Interviewer: A proline sits in a loop of this bacterial FMN reductase, at a site that also takes in a short strand and a helix.

The target sequence is: MPYSFQVLGIAGSLRSGSYNRSLIKAAAELAPAGMQVVTFDRLGEIPLYNEDLEAKGDPRPVAALKTSIKEADALLIATPEYNYGMPGPLKNAIDWASRPAASTPLKGKVALIVGASPGPGGTVRAQLALRQSFVFTQTWALPGPEYALARCEDKFDANGRLTDDLSRKLLAGRLHALMDFAGRLAGHAAVV

The starting minibinder, 85 residues long, is: SNIAAAFDEEELKKIRKKLDKIFDRLGGGDFGSASDMTDNKAVFLYEHFWAVSQRTGKEYDELDKDDYDEVRDKFLYYLPFYDNN

Predicted starting complex, target first:
């Protein structure tokens, strides 16, 4: 199947049963025609960012992350909210991927940020923190409305599939908006 | 974009009915009638109310004027982006 729009999915949670991993899987199922969502599954392999380590060359999982970001047309990031912010491993991945600034694959990349939480708020503060990082990296996060699925326990089945009909359709809408946003930016690249 | 693509005609009618109930209770004519909106505009506006409902835990009939004003302000800010001018 030819896919003309490649999305790299990254869940900020490391545990296999996370709602945010499930949300990435739902997005892959709901992707509009011409879109493919593939996951980066190696977040937990990335060592903490360290300039001494960077000086020895990118660790293999860092190189894999950067290549995956570079090859993708857009990112889809599903983040839990820990302590009002994004998880450490997700921030760490961004720190590595932003280096070096001259060649970072994050610059100019389009992103959709989503989240799901069993608690209230649906990860909105973690999403805002991620948007703040993307201001600096010049990563083009799709603006609102936010997709922040609160009180999400009864919206997934026992196998981790998103089953709530409205939640699925609104997620599909965000994916359409992401593809349109990327297309608009590509069309406006010629405007000086 | 076609953010309304996942919704069939019956679901879009239900979305418009929900929007009109919110407008009748809280609005001052800001949006007119949801029946006059394009499918994408109606879904886009509904997404904003959905986002507030998720964040606050309120059902749509529990939204207050401040919640409505937040959606109105956000929607008018984003409208040029999604309405294609």
């Amino acid at each position: 199947m030819p896919y003309s729009f490649q999305v790299l999915g990254i869940a900020g949670s490391l545990r296999s049963g996370s709602y945010n991993r499930s949300l990435i899987k739902a997005a892959a199922e709901l992707a509009p025609a011409g879109m493919q969502v593939v996951t980066f599954d190696r977040l937990g392999e990335i060592p903490l960012y360290n300039e001494d380590l960077e000086a020895k060359g990118d660790p293999r999982p860092v190189a894999a992350l950067k290549t995956s970001i570079k090859e993708a047309d857009a990112l889809l990031i599903a983040t839990p909210e820990y302590n009002y912010g994004m998880p450490g491993p997700l921030k760490n991945a961004i720190d590595w991927a932003s280096r070096p600034a001259a060649s970072t694959p994050l610059k100019g990349k389009v992103a959709l940020i989503v989240g799901a939480s069993p608690g209230p708020g649906g990860t909105v503060r973690a999403q805002l923190a991620l948007r703040q990082s993307f201001v600096f990296t010049q990563t083009w996060a799709l603006p609102g409305p936010e997709y922040a699925l609160a009180r999400c326990e009864d919206k997934f089945d026992a196998n981790g599939r998103l089953t709530d009909d409205l939640s699925r359709k609104l997620l599909a809408g965000r994916l359409h908006a992401l593809m349109d946003f990327a297309g608009r930016l590509a069309g406006h690249a010629a405007v000086v | 974009s076609n953010i309304a693509a996942a919704f069939d005609e019956e679901e879009l009618k239900k979305i418009r009915k929900k929007l009109d109930k919110i407008f009748d209770r809280l609005g001052g004519g800001d949006f007119g009638s949801a029946s006059d909106m394009t499918d994408n505009k109606a879904v886009f506006l509904y997404e904003h109310f959905w986002a507030v409902s998720q964040r606050t835990g309120k059902e749509y009939d529990e939204l207050d004027k401040d919640d409505y004003d937040e959606v109105r302000d956000k929607f008018l800010y984003y409208l040029p982006f999604y309405d294609n001018n």

How are its mutations judged?

Designer: Every structure and outcome here comes from computational prediction, not from measurement.

Interviewer: What happens with binder Ile3 to Thr?

Designer: Ile3, in the binder's opening loop, rests on Gly173 and Ala177 of the target helix. The candidate ranks lower. It has no reliable placement, perhaps because threonine is too small and polar for that patch.

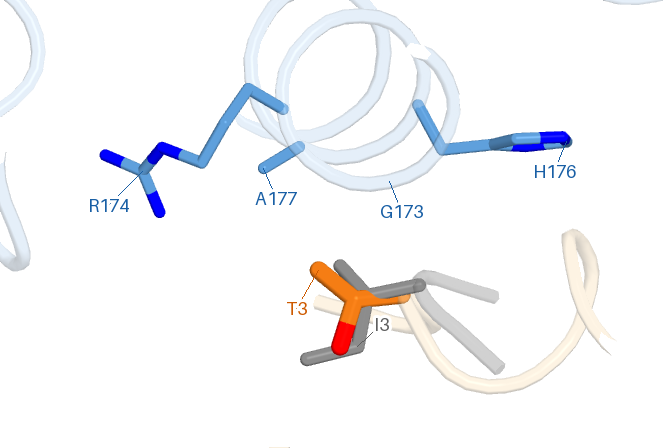
Ile3 to Thr, with the old side chain gray, the new one orange, and target Gly173 and Ala177 among the blue residues. Only one of the repeated predictions is pictured each time, with dashes for its possible hydrogen bonds; the text follows the consensus of the predictions, so the two can differ.

Interviewer: And Phe44 to Asn, His48 to Ser and Gln54 to Ser?

Designer: Phe44 and His48 lie against that target proline, Pro145, while Gln54 hydrogen-bonds to target Lys155 and the Ala150 backbone. This ranks far lower. Its position is uncertain; shorter side chains may lose both packing and hydrogen bonds.

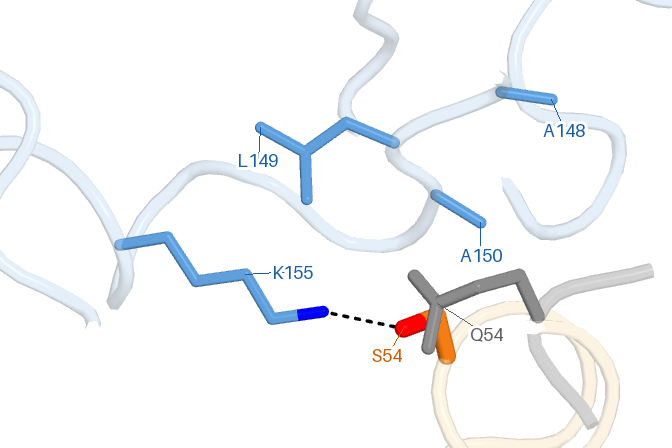
Gln54 to Ser, with target Ala150 and Lys155.

Interviewer: What about Ser1 to Asp, Phe44 to Lys and Trp50 to Leu?

Designer: Ser1 hydrogen-bonds to target Asp180, Phe44 meets Pro145, and Trp50 covers target Tyr147, Leu149, Leu166 and Leu170. The set is predicted to be strongly deleterious. No dependable complex emerges. Leucine probably cannot replace the broad ring, though either new charge could also hurt.

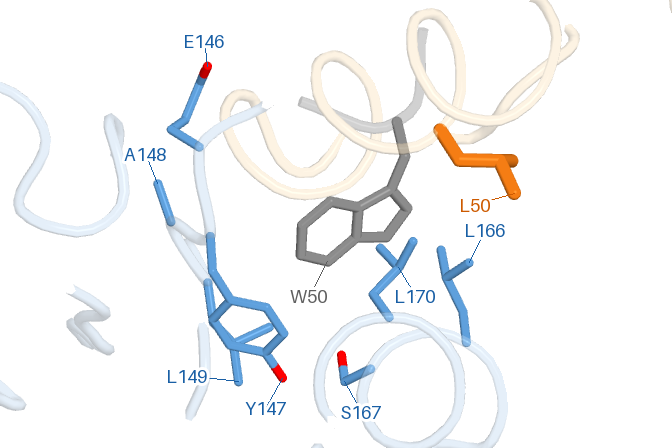
Trp50 to Leu, with target Tyr147, Leu149, Leu166 and Leu170.

Interviewer: Ser1 to Lys, Ala6 to Asp and Tyr78 to Leu?

Designer: On the target, Ser1 meets Asp180, Ala6 meets Lys169, and Tyr78 grazes Pro143 and Gly144. A much weaker binder is expected. Its placement is unresolved, and no single mutation can be blamed.

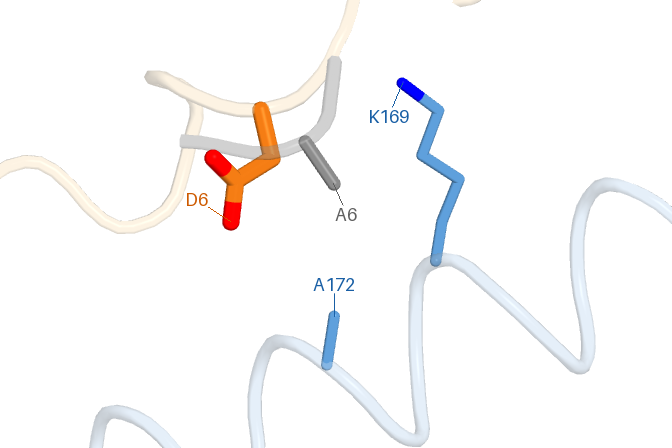
Ala6 to Asp, with target Lys169 and Ala172.

Interviewer: How does Phe7 to Tyr fare?

Designer: Phe7 leans on target Lys169 and Leu170. The mutation ranks far lower. The new contacts are uncertain, but the added hydroxyl may lack room or a hydrogen-bond partner.

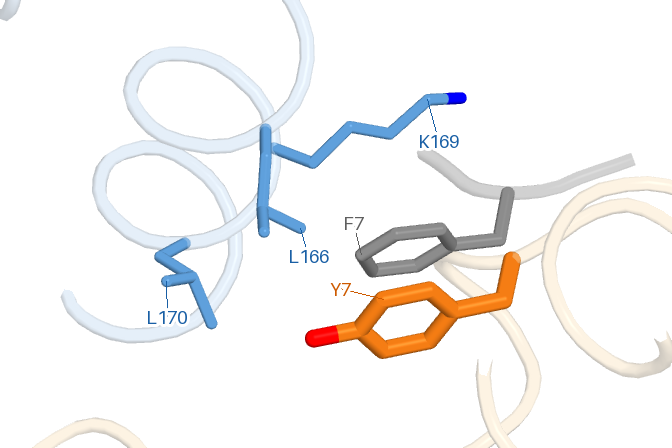
Phe7 to Tyr, with target Lys169 and Leu170.

Interviewer: And Phe81 to Lys?

Designer: Phe81, in the binder's third helix, has no consistent target contact. The mutation is expected to hurt. The binder cannot be placed reliably, and the starting contacts do not explain why.

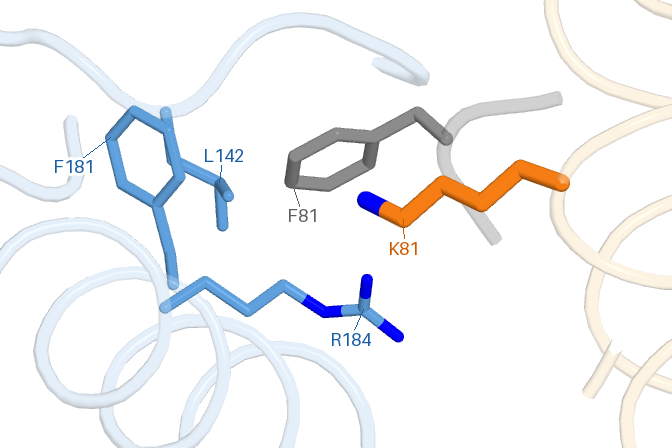
Phe81 to Lys, overlaid on the earlier design's pose, with target Leu142, Phe181 and Arg184.

Interviewer: What about Tyr46 to Ser?

Designer: Tyr46, in the second helix, sits against target Leu166. This is predicted to be strongly deleterious. No clear arrangement emerges; serine plausibly offers too little nonpolar surface and supports the helix poorly.

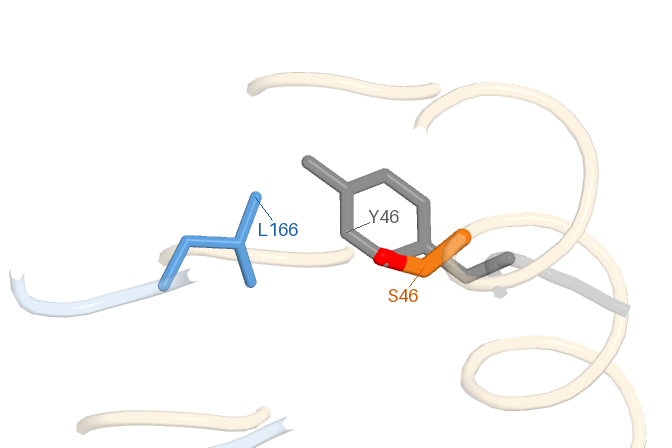
Tyr46 to Ser, with target Leu166.

Interviewer: Ile3 to Ser, Tyr46 to Trp and Arg55 to Met?

Designer: On the target, Ile3 contacts Gly173 and Ala177, Tyr46 contacts Leu166, and Arg55 brushes Gly121 and Glu146. The candidate ranks far lower. Its geometry is unreliable. A polar residue at binder position 3 is again a suspect, but the effects cannot be separated.

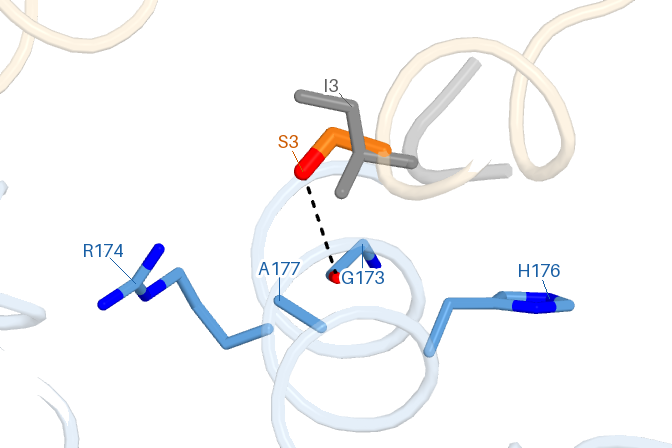
Ile3 to Ser, with target Gly173 and Ala177.

Interviewer: And Phe7 to His?

Designer: This replaces the ring lying on target Lys169 and Leu170. It is expected to hurt greatly. The complex is poorly defined, as with tyrosine, suggesting that this position dislikes a more polar ring.

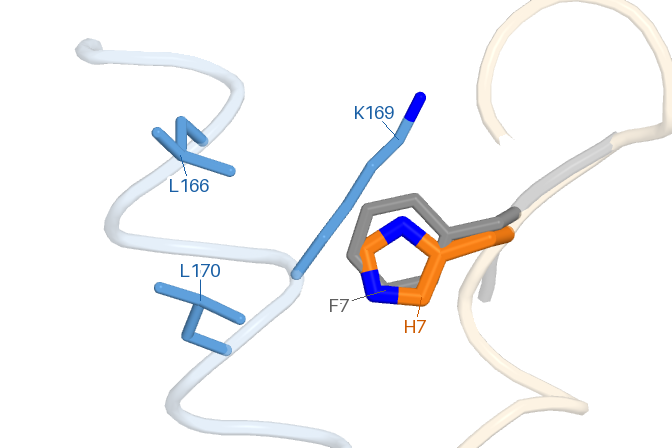
Phe7 to His, overlaid on the earlier design's pose, with target Lys169 and Leu170.

Interviewer: What about Ser33 to Lys, Phe44 to Leu and His48 to Ser?

Designer: Ser33 is a loop residue without lasting target contact, while Phe44 and His48 both meet target Pro145. This ranks far higher and becomes the best design so far, so all three mutations carry forward.

Leu44 still rests on Pro145, Ser48 only skims it, and Lys33 finds no regular partner. Binder Lys74 now reaches Pro145, Ala6 shifts its packing from target Lys169 to Ala172 and His176, and Glu11 moves away from the like charge of target Asp165. Ile3 loses Gly173. Less bulk around the proline may let the binder settle better, though no mutation is isolated. Ser48 also appears in a much lower-ranked candidate, so it is no guarantee.

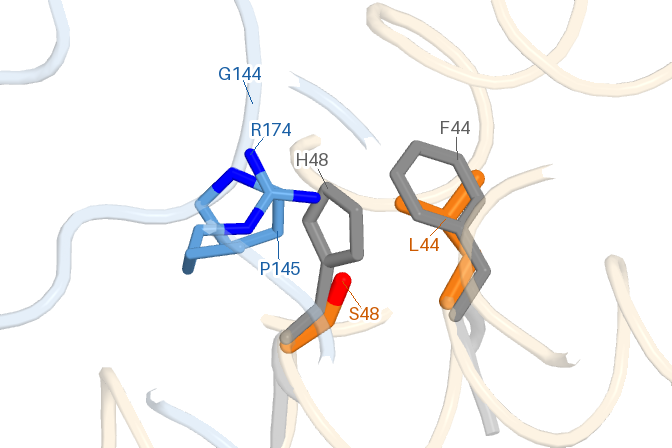
Phe44 to Leu and His48 to Ser, with target Gly144, Pro145 and Arg174.

Interviewer: From there, Ser48 to Pro?

Designer: Ser48 lightly contacts target Pro145. The prediction is a much weaker binder. Its placement is doubtful, probably because proline lacks a backbone hydrogen-bond donor and distorts the second helix.

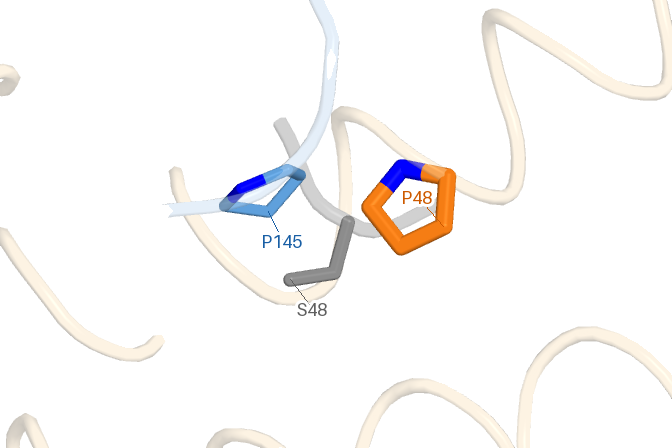
Ser48 to Pro, with target Pro145.

Interviewer: Ala51 to Met, Lys74 to Ala and Tyr78 to Ile?

Designer: Ala51 touches target Glu146, and Lys74 forms a salt bridge with it while lying on Pro145. Tyr78 now spans target Pro143 to Pro145 and hydrogen-bonds to the Gly144 backbone. The candidate ranks far lower.

Met51 extends to target Tyr147 and Ala148, but Ala74 loses its hold, and Ile78 keeps only packing on Pro143 and Gly144. The added surface apparently cannot repay the lost polar bonds and proline contacts.

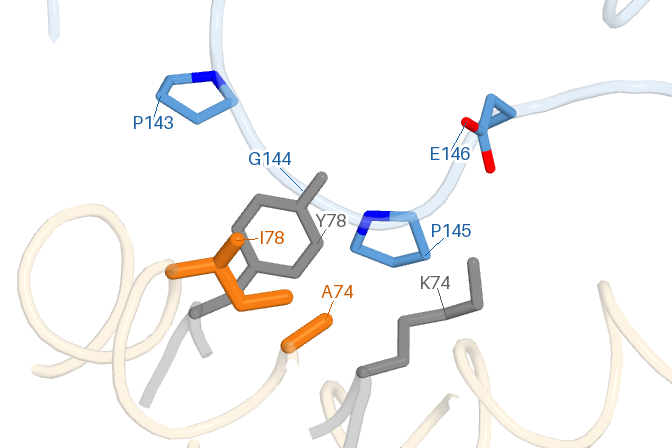
Tyr78 to Ile and Lys74 to Ala, with target Pro143 through Glu146.

Interviewer: How does Ile3 to Met fare?

Designer: Ile3 currently contacts target Ala177. The mutation is predicted to be neutral and is not kept. Met3 meets target Gly173 instead, seemingly an even trade of nonpolar contacts.

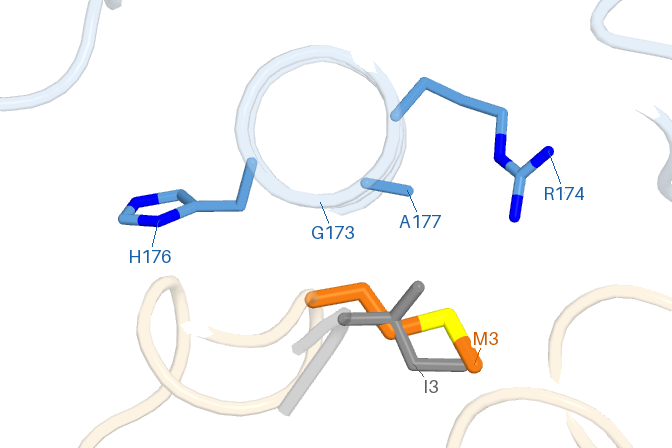
Ile3 to Met, with target Gly173 and Ala177.

Interviewer: And Tyr46 to Leu?

Designer: Tyr46 still sits against target Leu166. This is predicted to be beneficial and joins the best design so far. Leu46 only grazes target Leu166 and Leu170, while binder Ser1 gains contact with Ala177. Those contacts explain little. Given the serine result, and less clearly the tryptophan one, a medium-sized, helix-favoring hydrophobic residue may fit best.

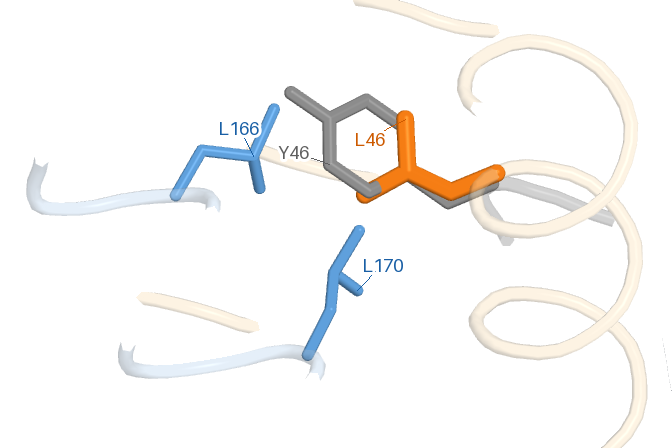
Tyr46 to Leu, with target Leu166 and Leu170.

Interviewer: Phe7 to His, Gln54 to Arg and Phe81 to Trp?

Designer: On the target, Phe7 meets Lys169, Gln54 hydrogen-bonds with Ala150, Arg151 and Lys155, and Phe81 now touches Pro143. This ranks far lower. No trustworthy arrangement results. His7 is already unfavorable alone in the starting design, and Arg54 may add repulsion from target Arg151 and Lys155.

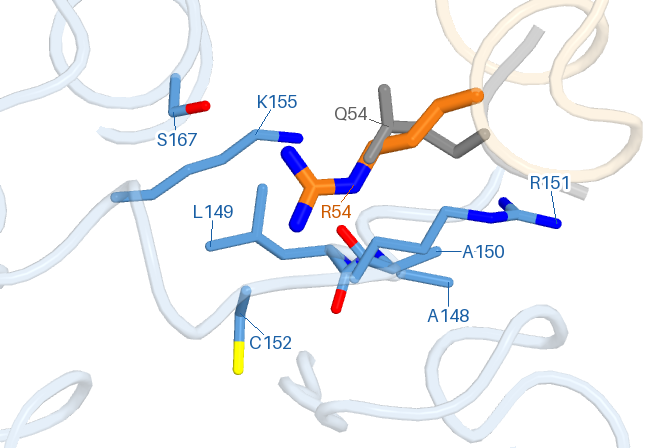
Gln54 to Arg, overlaid on the earlier design's pose, with target Ala150, Arg151 and Lys155.

Interviewer: What about Asn2 to Gly, Ile3 to Met and Glu9 to Lys?

Designer: Asn2 brushes target His176 and Asp180, Ile3 meets Ala177, and Glu9 has no regular target partner. The set is expected to help, and it is kept.

Gly2 skims His176, Met3 moves to Gly173, and Lys9 remains without a target partner. Binder Leu46 settles on Leu170, while Ser1 lets go of Ala177 and Asp180. Since Met3 alone is neutral in an earlier design, the gain may come from Gly2, Lys9 or the combination.

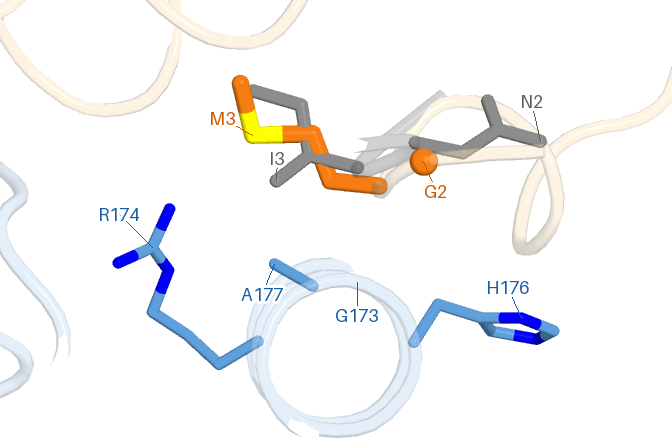
Ile3 to Met and Asn2 to Gly, with target Gly173, His176 and Ala177.

Interviewer: Which design is best overall?

Designer: That one, which ranks far higher than the start and has a confidently predicted interface. It carries Gly2, Met3, Lys9, Lys33, Leu44, Leu46 and Ser48.

Its sequence is: SGMAAAFDKEELKKIRKKLDKIFDRLGGGDFGKASDMTDNKAVLLLESFWAVSQRTGKEYDELDKDDYDEVRDKFLYYLPFYDNN

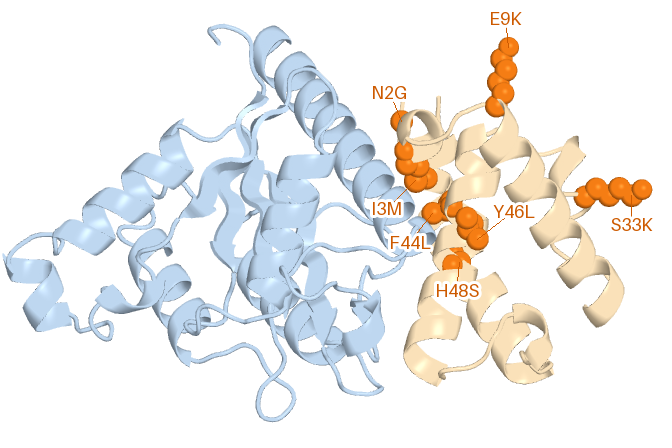
The final complex, with the target pale blue, the binder pale orange and side chains that differ from the start as orange spheres.

Interviewer: So what does this target want from a binder?

Designer: The predictions favor a nonpolar center with polar anchors. Binder Trp50 bridges the target's strand and helix, with leucine at 46 beside it. Around target Pro145, they favor leucine at 44 with a small residue at 48, while Lys74 and Tyr78 hold that loop through a salt bridge and a backbone hydrogen bond. Phe81 and Tyr82 add aromatic contact at target Pro143.

Gln54 supplies hydrogen bonds near the strand, and the unmutated Glu47 and Glu11 pair with target Arg174 and Lys169. Along the target helix, the predictions favor phenylalanine at binder position 7 and isoleucine or methionine at 3.

They disfavor polar replacements at 3, 7, 46 and 81, and proline at 48. Replacing Trp50, Gln54, Lys74 or Tyr78 also looks risky, although that evidence comes only from combined mutations.